Interviewer: Here are the two sequences we start from.
Target, an acyl carrier protein from Paracoccaceae: MPEVEHTLRNLTAKILSVESDRISREASFAEGLGIDSLDSVELQMAYEEAFEIEITDSDAGRLVTFGQAVDHVRSLLAAQGPSSPEGEERTAA
Starting antibody, variable heavy and light domains: VH: EVQLVESGAEVKKPGSSVKVSCMASGGSSDKSLFSWVRQAPGQGLEWMGGIIRSKDLTNYAQKFQGRVTITADASTSTVYMELSSLRSEDTAVYYCARYRPRYTQPSTVATEAVWGQGTTVTVSS VL: QSALTQPASLSGSPGQSITISCSGSSSNIGGFYGVSWYQQHPGKAPKLIIYDDSKRPSGVSDRLSGSKSGTTASLTISGLQAEDEADYYCSSHASFLNFVFGGGTKLTVL

Predicted complex (target, then binder):
């Protein structure tokens, strides 16, 4: 669980070129972090790739804050069961 | 292995349009991104635009804005590039390239691209 | 006008090592996206030889190596052979859906 939030914060900081301490759970993507539609798609794809999950466009549209995105990813991983990448993420890299 | 197969060579008159296809034989993830790159005779590689197929989201180089349209057909794993108002300067080999970004820790996004064989478009008066 | 700067041409003798430079900015080579290198023989499509700054695709000789420092990427070819005579292009993203290319380097093996 802690690795999910840490991983997502690092990806978000790098993609948006902002300091990671600017990405609180309460930070809004549009208003607080100023993302545009291309940023939004890139973030969605990066989150999906990092955890081998699918975030539907409908669900992505409801994720207003970083904390909501973290919670959603955790929820998706929990629904996939023990073979999920939570403890198995591509460590051989 | 994914291979990209592009449509055949074209000879066009100035002022017309050309539509080049790029099919991912062996299938392609709908998370794949495609770019179109051209190379005029004796010249370097020039990025024209790209598409995120799953989102139908495009981005075009400023030079081609308004003349290029990139589209995709998910049912056939095919991406298209249409260039309008052709001029002799548009004579080139047109390549499609496919990539799927891999977000590696700690440092970079890895982009391992696969290229099509190229489509020669000749614009002559 | 290329966003990335490469020497227009280089030459070397069989068995030597040569290094091709590729200079950009913090918005491309110095950024989050890895640098790629392409080799292009006459009449052929570009072939990816290096990605993610230093990784080789399967089937690419270990004589070819890539590195990056700051806003400059480098491709080193050791043990030059006649088959290395080709055009070489570096590339990077300028944004998620925007590639930039160097102007290319013509390598001649004498």
């Amino acid at each position: 669980m802690p690795e999910v939030e840490h991983t997502l914060r690092n990806l978000t900081a790098k993609i948006l070129s902002v300091e990671s301490d600017r990405i609180s759970r309460e930070a809004s993507f549009a208003e607080g972090l100023g993302i545009d539609s291309l940023d939004s798609v890139e973030l969605q794809m990066a989150y999906e790739e990092a955890f081998e999950i699918e975030i539907t466009d409908s669900d992505a549209g409801r994720l207003v804050t970083f904390g909501q995105a973290v919670d959603h990813v955790r929820s998706l991983l929990a629904a996939q069961g023990p073979s999920s990448p939570e403890g198995e993420e591509r460590t051989a890299a | 292995e994914v291979q990209l197969v592009e449509s055949g060579a074209e000879v066009k008159k100035p002022g017309s349009s050309v539509k080049v296809s790029c099919m991912a034989s062996g299938g392609s993830s709908d998370k794949s991104l495609f770019s179109w790159v051209r190379q005029a005779p004796g010249q370097g590689l020039e990025w024209m635009g790209g598409i995120i197929r799953s989102k139908d989201l495009t981005n075009y180089a400023q030079k081609f804005q308004g003349r290029v349209t990139i589209t995709a057909d998910a049912s056939t794993s095919t991406v298209y590039m249409e260039l309008s108002s052709l001029r002799s300067e548009d004579t080139a080999v047109y390549y499609c390239a496919r990539y799927r970004p891999r977000y590696t820790q700690p440092s970079t996004v890895a982009t391992e691209a696969v290229w099509g064989q190229g489509t020669t478009v000749t614009v002559s008066s | 006008q290329s966003a990335l700067t490469q020497p227009a041409s280089l030459s070397g003798s069989p068995g030597q090592s040569i290094t091709i430079s590729c200079s950009g900015s913090s918005s491309n080579i110095g950024g989050f996206y890895g640098v790629s290198w392409y080799q292009q023989h006459p009449g052929k499509a570009p072939k990816l030889i290096i990605y993610d700054d230093s990784k080789r695709p399967s089937g690419v000789s270990d004589r070819l190596s890539g590195s990056k420092s700051g806003t400059t990427a480098s491709l080193t070819i050791s043990g030059l052979q006649a088959e290395d005579e080709a055009d070489y292009y570096c590339s990077s993203h300028a944004s998620f859906l925007n590639f930039v290319f160097g102007g290319g380097t013509k390598l001649t093996v004498l």
Where on the target does the antibody sit, and how should we treat what you tell us?

Designer: It sits on a helical surface where greasy residues (Leu11, Ile15, Leu38, Val41, Met45, Ala46) mix with acidic ones (Glu42, Glu49, Asp57) and one base, Lys14. Heavy Ile52, Lys55 and Leu57 lie near Val41, and Lys55 also pairs with Asp57. Heavy Arg100 and Arg102 pair with Glu49, while heavy Tyr103 rests on Leu11 and Ala46. On the light side, Phe32 covers Lys14 and Ile15, Tyr33 hydrogen-bonds to Glu42, and Phe96 covers Leu38, Glu42 and Met45. Numbers simply count along each chain. Every structure and every outcome here is a computer prediction; no assay stands behind any of it.

Interviewer: The first variant makes three swaps: leucine in place of heavy Ile52, proline in place of light Phe32, and methionine in place of light Phe96. What happens?

Designer: The old residues touch Val41, the Lys14–Ile15 patch, and the Leu38–Met45 patch respectively. Together the swaps are predicted to improve binding, so all three carry forward. Pro32 keeps its predecessor's contacts, Leu52 has only a light touch on Val41 and Met45, and Met96 adds Val41 to what Phe96 covered. A flexible, greasy methionine probably suits this patch, though the three effects can't be separated.

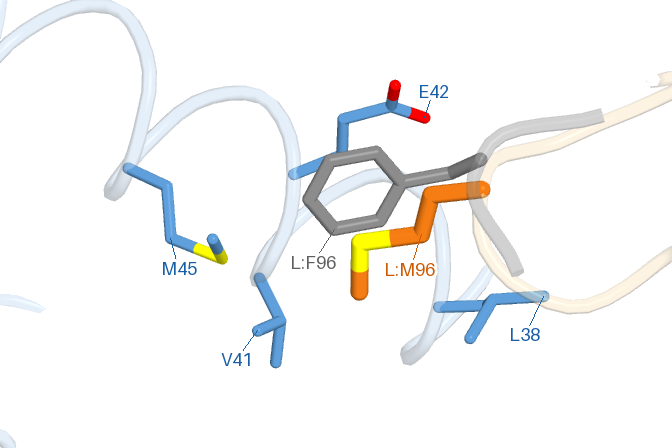
Light methionine in place of Phe96 near target Leu38, Val41, Glu42 and Met45, with the old side chain gray, the new one orange and the target blue. Each close-up shows one of several predicted models, with close polar atoms joined by dashes; the text follows the consensus of the predictions, so the two can differ.

Interviewer: Next come arginine in place of heavy Leu52, isoleucine in place of heavy Leu57, and leucine in place of heavy Arg100.

Designer: Leu52 grazes Val41 and Met45, Leu57 covers Leu38 and Val41, and Arg100 has no lasting contact in the best design so far. This variant is predicted to impair binding badly. Arg52 does lie against Val41 and Met45, but Ile57 loses Leu38, and Lys55 and light Met96 both lose Val41. A charged side chain on a greasy patch is a plausible cost, though the swaps came together.

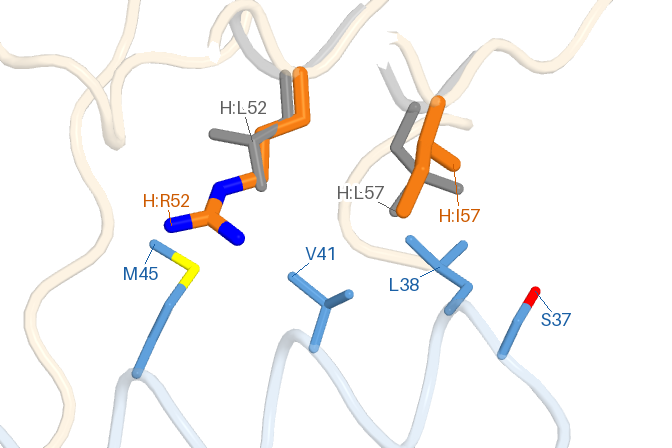
Heavy arginine in place of Leu52 and isoleucine in place of Leu57, near target Ser37, Leu38, Val41 and Met45.

Interviewer: Then glutamate in place of heavy Lys31, with methionine in place of light Tyr33.

Designer: Lys31 forms a salt bridge with Glu48, and Tyr33 hydrogen-bonds to Glu42 and lies against it. The pair is predicted to impair binding, so the best design so far stands. Glu31 now puts negative charge near negative Glu48, and Met33 only brushes Glu42. Like charges repel, which probably contributes.

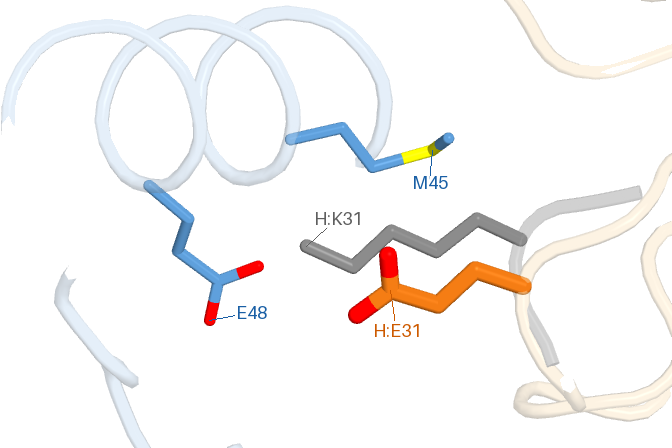
Heavy glutamate in place of Lys31, near target Met45 and Glu48.

Interviewer: What about tryptophan in place of heavy Leu57, histidine in place of heavy Tyr103, and asparagine in place of heavy Thr104?

Designer: These are busy positions. Leu57 covers Leu38 and Val41. Tyr103 nestles among Ile15, Glu42, Met45 and Ala46 and hydrogen-bonds to Glu42, while its backbone bonds to Lys14 and Glu49. Thr104 bonds to Glu49 and touches Ala50. Binding is predicted to be severely impaired, and the model finds no docking it can trust, so there are no new contacts to read. Losing tyrosine's large aromatic surface may matter, but no single swap can be blamed.

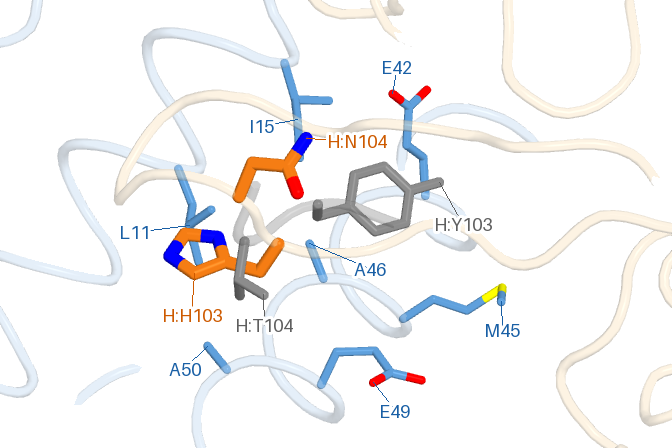
Heavy histidine in place of Tyr103 and asparagine in place of Thr104, near target Leu11, Ile15, Glu42, Met45, Ala46, Glu49 and Ala50.

Interviewer: The next variant has arginine in place of heavy Lys31, phenylalanine in place of heavy Lys55, and phenylalanine back in place of light Met96.

Designer: Lys31 pairs with Glu48, Lys55 pairs with Asp57 and covers Val41, and Met96 spans Leu38, Val41, Glu42 and Met45. The trio is predicted to impair binding. Arg31 keeps its salt bridge and adds Met45, so the visible losses lie elsewhere: Phe55 reaches Gln44 but, being uncharged, cannot pair with Asp57, and Phe96 gives up Leu38 and Val41. Those losses fit the result without dividing the blame.

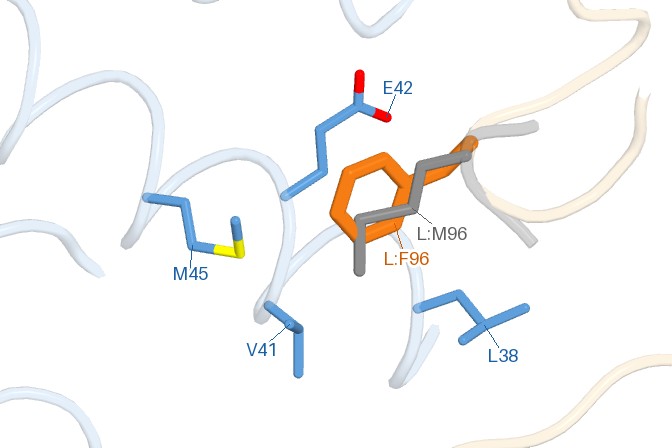
Light phenylalanine in place of Met96, near target Leu38, Val41, Glu42 and Met45.

Interviewer: Now phenylalanine in place of heavy Leu57, and aspartate in place of light Tyr33.

Designer: Leu57 covers Leu38 and Val41; Tyr33 bonds to Glu42. The double swap is predicted to impair binding drastically, with no reliable docked arrangement. Aspartate would bring negative charge towards Glu42, a likely problem, but the role of Phe57 stays unresolved.

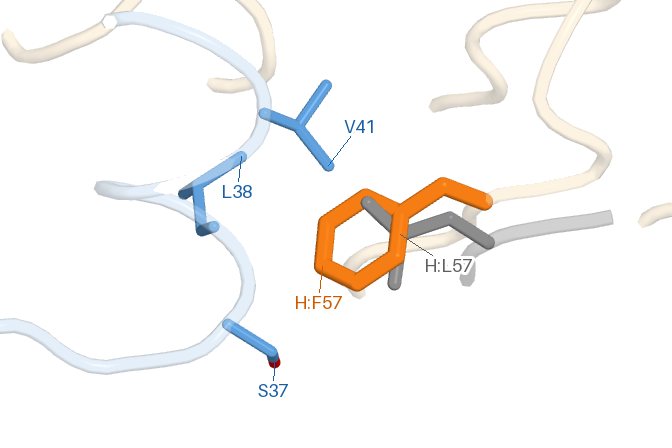
Heavy phenylalanine in place of Leu57, near target Ser37, Leu38 and Val41.

Interviewer: And valine in place of heavy Ser29, glutamate in place of heavy Val109, and arginine in place of light Met96?

Designer: Ser29 makes no lasting contact, Val109 skims Lys14, and Met96 covers its four-residue patch. Again binding is predicted to be greatly impaired, and the modelled complex is too uncertain to interpret. Arginine's charge is a poor match for the greasy part of Met96's patch, which may be part of the reason.

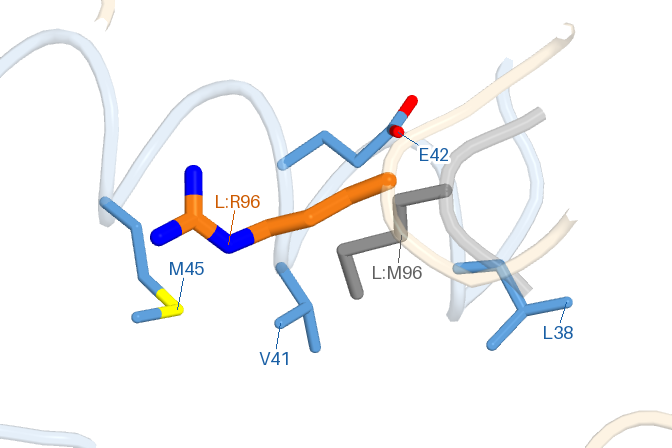
Light arginine in place of Met96, near target Leu38, Val41, Glu42 and Met45.

Interviewer: Next, glutamine in place of heavy Arg102 and arginine in place of light Tyr33.

Designer: Arg102 now only skims Glu49, and Tyr33 bonds to Glu42. Predicted binding is essentially unchanged, so neither swap is kept. Gln102 skims Glu49 just as lightly, while Arg33 forms a salt bridge with Glu42. That opposite-charge pairing probably makes up for the lost tyrosine contact.

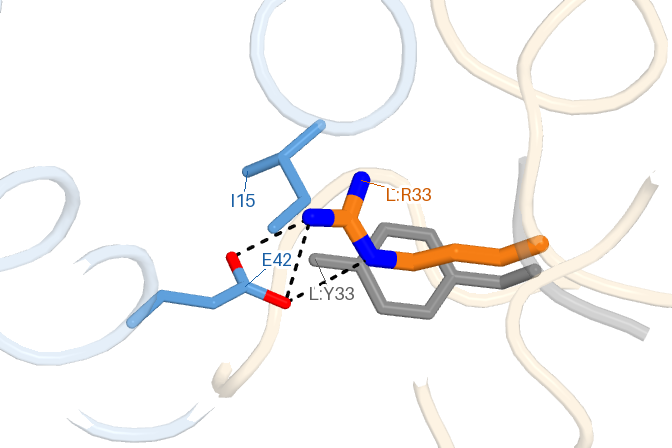
Light arginine in place of Tyr33, near target Ile15 and Glu42.

Interviewer: Then tyrosine in place of heavy Lys55, isoleucine in place of heavy Tyr103, and threonine in place of light Ser95.

Designer: Lys55 pairs with Asp57, Tyr103 sits in its pocket and bonds to Glu42, and Ser95 lightly touches Leu38. The variant is predicted to impair binding by a wide margin, and its placement on the target can't be trusted. Isoleucine is greasy but cannot make tyrosine's side-chain hydrogen bond, and Tyr55 lacks lysine's charge. Either could contribute.

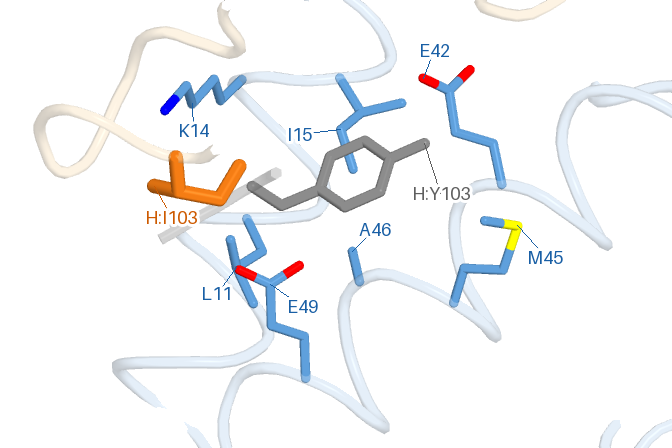
Heavy isoleucine in place of Tyr103, laid onto the earlier design's pose, near target Leu11, Lys14, Ile15, Glu42, Met45, Ala46 and Glu49.

Interviewer: How about isoleucine in place of heavy Thr108 and leucine in place of light Ala94?

Designer: The backbone of Thr108 bonds to Lys14, and Ala94 touches nothing lasting. This pair is predicted to improve binding, so both swaps join the best design so far. Ile108 lies against Lys14, the backbone of Pro106 bonds to Lys14, and the backbone of light Met96 bonds to Glu42. Greater greasy surface at 108 may help; Leu94 still makes no lasting contact, so its share is unclear.

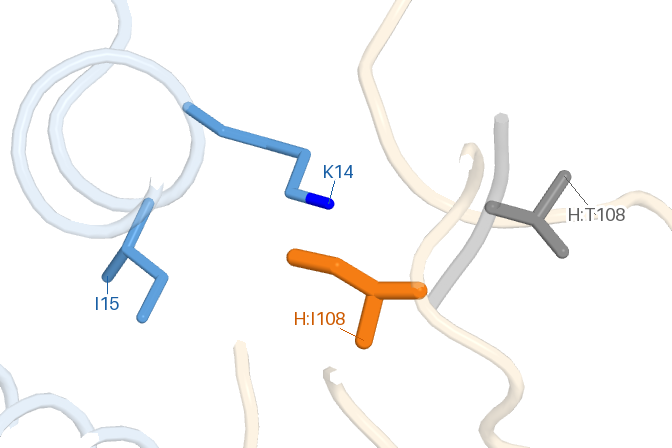
Heavy isoleucine in place of Thr108, near target Lys14 and Ile15.

Interviewer: On that design, leucine goes in place of heavy Arg100, asparagine in place of heavy Tyr103, and threonine in place of light Met96.

Designer: Arg100 has no lasting contact here, Tyr103 lies among Ile15, Glu42, Met45, Ala46 and Glu49, and Met96 covers Val41, Glu42 and Met45. Binding is predicted to be heavily impaired, with no dependable docking. Asparagine and threonine are both smaller and less greasy than what they replace, which likely leaves the central patch poorly covered.

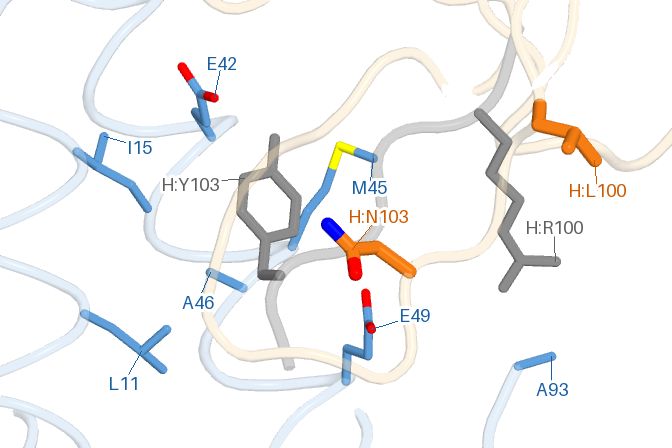
Heavy asparagine in place of Tyr103 and leucine in place of Arg100, laid onto the earlier design's pose, near target Leu11, Ile15, Glu42, Met45, Ala46, Glu49 and Ala93.

Interviewer: Now a lone swap: isoleucine in place of heavy Pro101.

Designer: Pro101 only grazes Met45 and Glu49. The swap is predicted to improve binding, and it is carried forward. Ile101 settles against Met45, and the whole pose shifts: Lys31 and Arg100 now pair with Glu49, while Tyr103 loses Ile15 and Glu42. Greasy contact with Met45 plus the new charge pairs plausibly outweigh that loss.

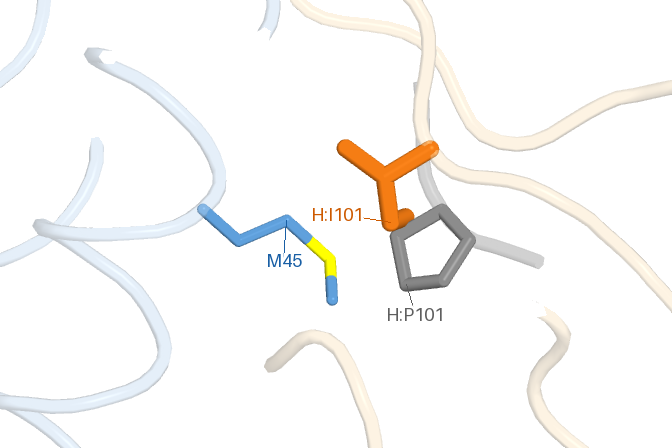
Heavy isoleucine in place of Pro101, near target Met45.

Interviewer: Then proline in place of heavy Leu33, alanine in place of heavy Thr58, and proline in place of heavy Gln105.

Designer: Leu33 brushes Met45, Thr58 touches nothing lasting, and Gln105 brushes Pro2. Together they are predicted to impair binding. None of the new residues holds a lasting contact; Lys31 and Arg100 lose Glu49, and Ile101 loses Met45. Those losses fit the outcome, but this variant can't say which swap causes them.

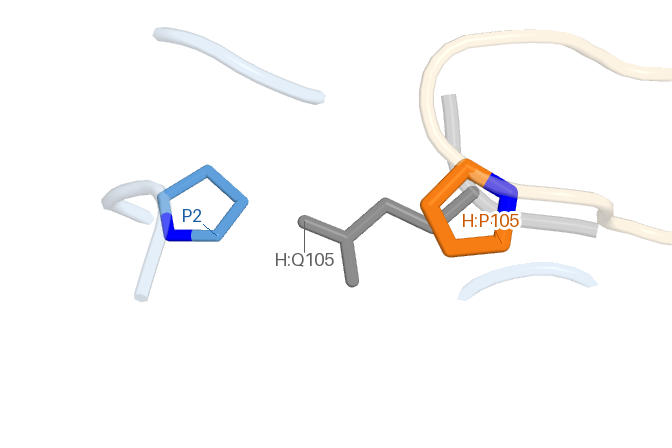
Heavy proline in place of Gln105, near target Pro2.

Interviewer: Another lone swap: threonine in place of light Ser95.

Designer: Ser95 lightly touches Leu38 and Glu42. Predicted binding barely moves, and serine stays. Thr95 makes the same light contacts, as one might expect from two small, polar residues.

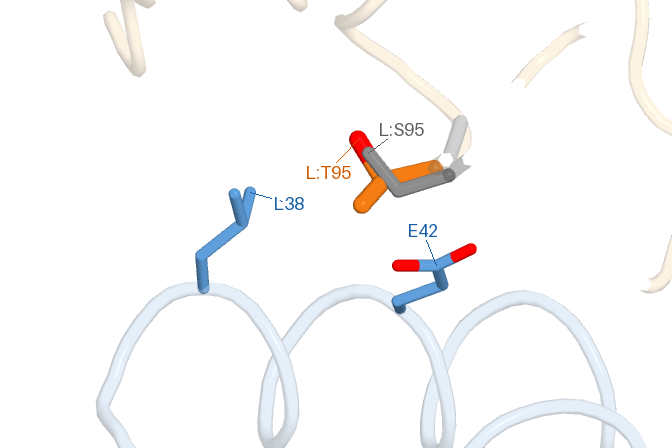
Light threonine in place of Ser95, near target Leu38 and Glu42.

Interviewer: Next, leucine in place of heavy Ile108 and glutamate in place of light Pro32.

Designer: Ile108 now covers Leu11 and Ala46, and Pro32 covers Lys14 and Ile15. The pair is predicted to impair binding. Leu108 keeps both contacts, whereas Glu32 keeps Lys14 but loses Ile15. A charged side chain suits greasy Ile15 less well, which may outweigh any attraction to Lys14.

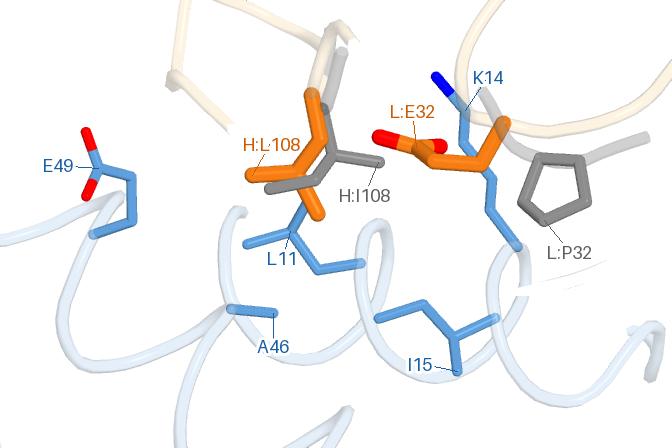
Heavy leucine in place of Ile108 and light glutamate in place of Pro32, near target Leu11, Lys14, Ile15, Ala46 and Glu49.

Interviewer: Does proline in place of heavy Leu33, on its own, tell us more?

Designer: Leu33 merely brushes Met45, yet this single swap is predicted to impair binding. The pose shifts, Pro33 leaves Met45, and the Glu49 salt bridges of Lys31 and Arg100 disappear, along with Ile101's contact with Met45. So this swap alone is enough to bring those losses; proline's rigidity may disturb the loop.

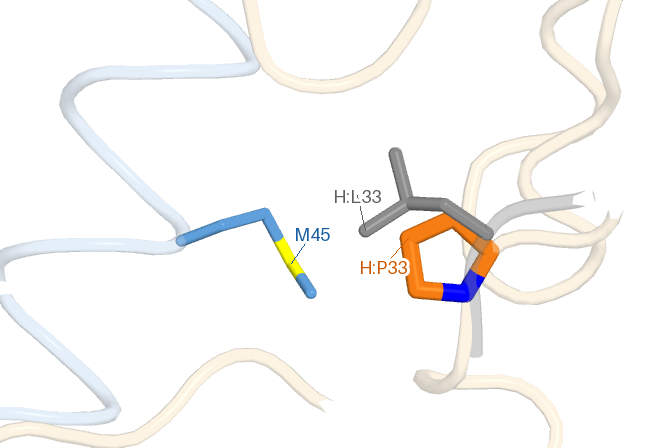
Heavy proline in place of Leu33, near target Met45.

Interviewer: And proline in place of heavy Gln105 again, now with aspartate in place of heavy Pro106?

Designer: Gln105 brushes Pro2 and Pro106 brushes Lys14. This pair is predicted to improve binding, and both swaps are kept. Pro105 lies against Ala50, Asp106's backbone bonds to Lys14, and Tyr103 regains Glu42 and Met45. Lys31 loses its salt bridges and Ile101 loses Met45, so there is a trade. Aspartate's charge may also suit the neighbourhood of Lys14.

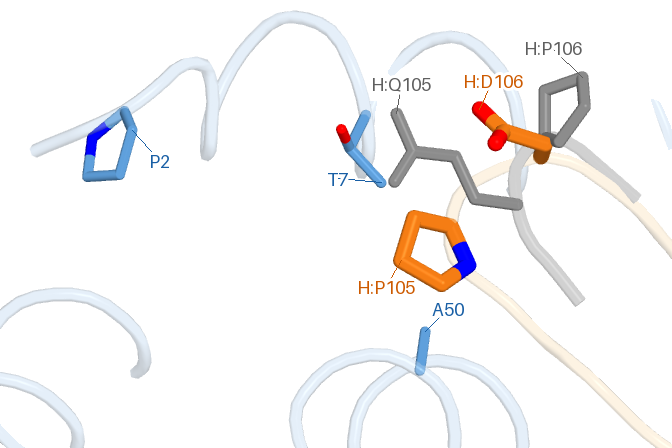
Heavy proline in place of Gln105 and aspartate in place of Pro106, near target Pro2, Thr7 and Ala50.

Interviewer: Which design stands as the overall best?

Designer: This last one, with a large predicted improvement over the start.
Best design, heavy and light: VH: EVQLVESGAEVKKPGSSVKVSCMASGGSSDKSLFSWVRQAPGQGLEWMGGILRSKDLTNYAQKFQGRVTITADASTSTVYMELSSLRSEDTAVYYCARYRIRYTPDSIVATEAVWGQGTTVTVSS VL: QSALTQPASLSGSPGQSITISCSGSSSNIGGPYGVSWYQQHPGKAPKLIIYDDSKRPSGVSDRLSGSKSGTTASLTISGLQAEDEADYYCSSHLSMLNFVFGGGTKLTVL

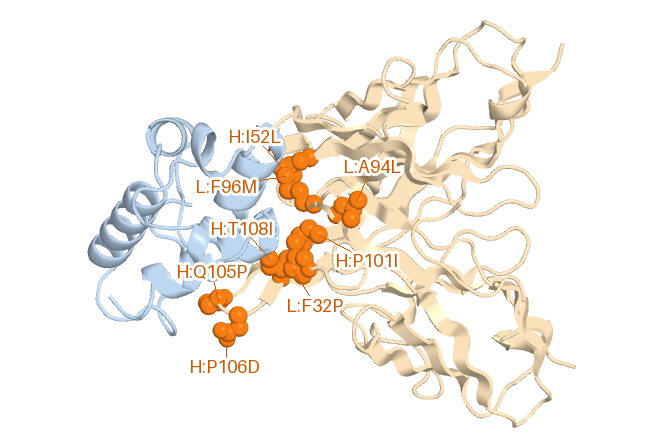
The whole complex, target pale blue and antibody pale orange, with side chains that differ from the start as orange spheres.

Interviewer: So what does this target want from a binder?

Designer: The predictions favor a greasy centre ringed by matched charges. Heavy Tyr103 anchors it, touching Glu42, Met45, Ala46 and Glu49; histidine, isoleucine and asparagine all appear in sharply worse variants, though never alone. Light position 96 favors flexible, greasy methionine over phenylalanine, arginine or threonine, again with companions present. Heavy Leu57 covers Leu38 and Val41, and no replacement tried there does well, also in mixed variants.

At heavy 108, isoleucine is the favored choice, with leucine untested alone. At heavy 55, lysine answers Asp57, and aromatic replacements appear only in losing variants. Near Glu42, light position 33 seems to accept tyrosine or arginine; avoid acids there. Heavy 31 is better basic than acidic, next to Glu48 and Glu49. Keep heavy Leu33: proline there is predicted to hurt by itself. Isoleucine at heavy 101 is the one lone swap predicted to help, even though its direct contact later fades. Proline at heavy 105 looks good only alongside Asp106, so judge that pair together.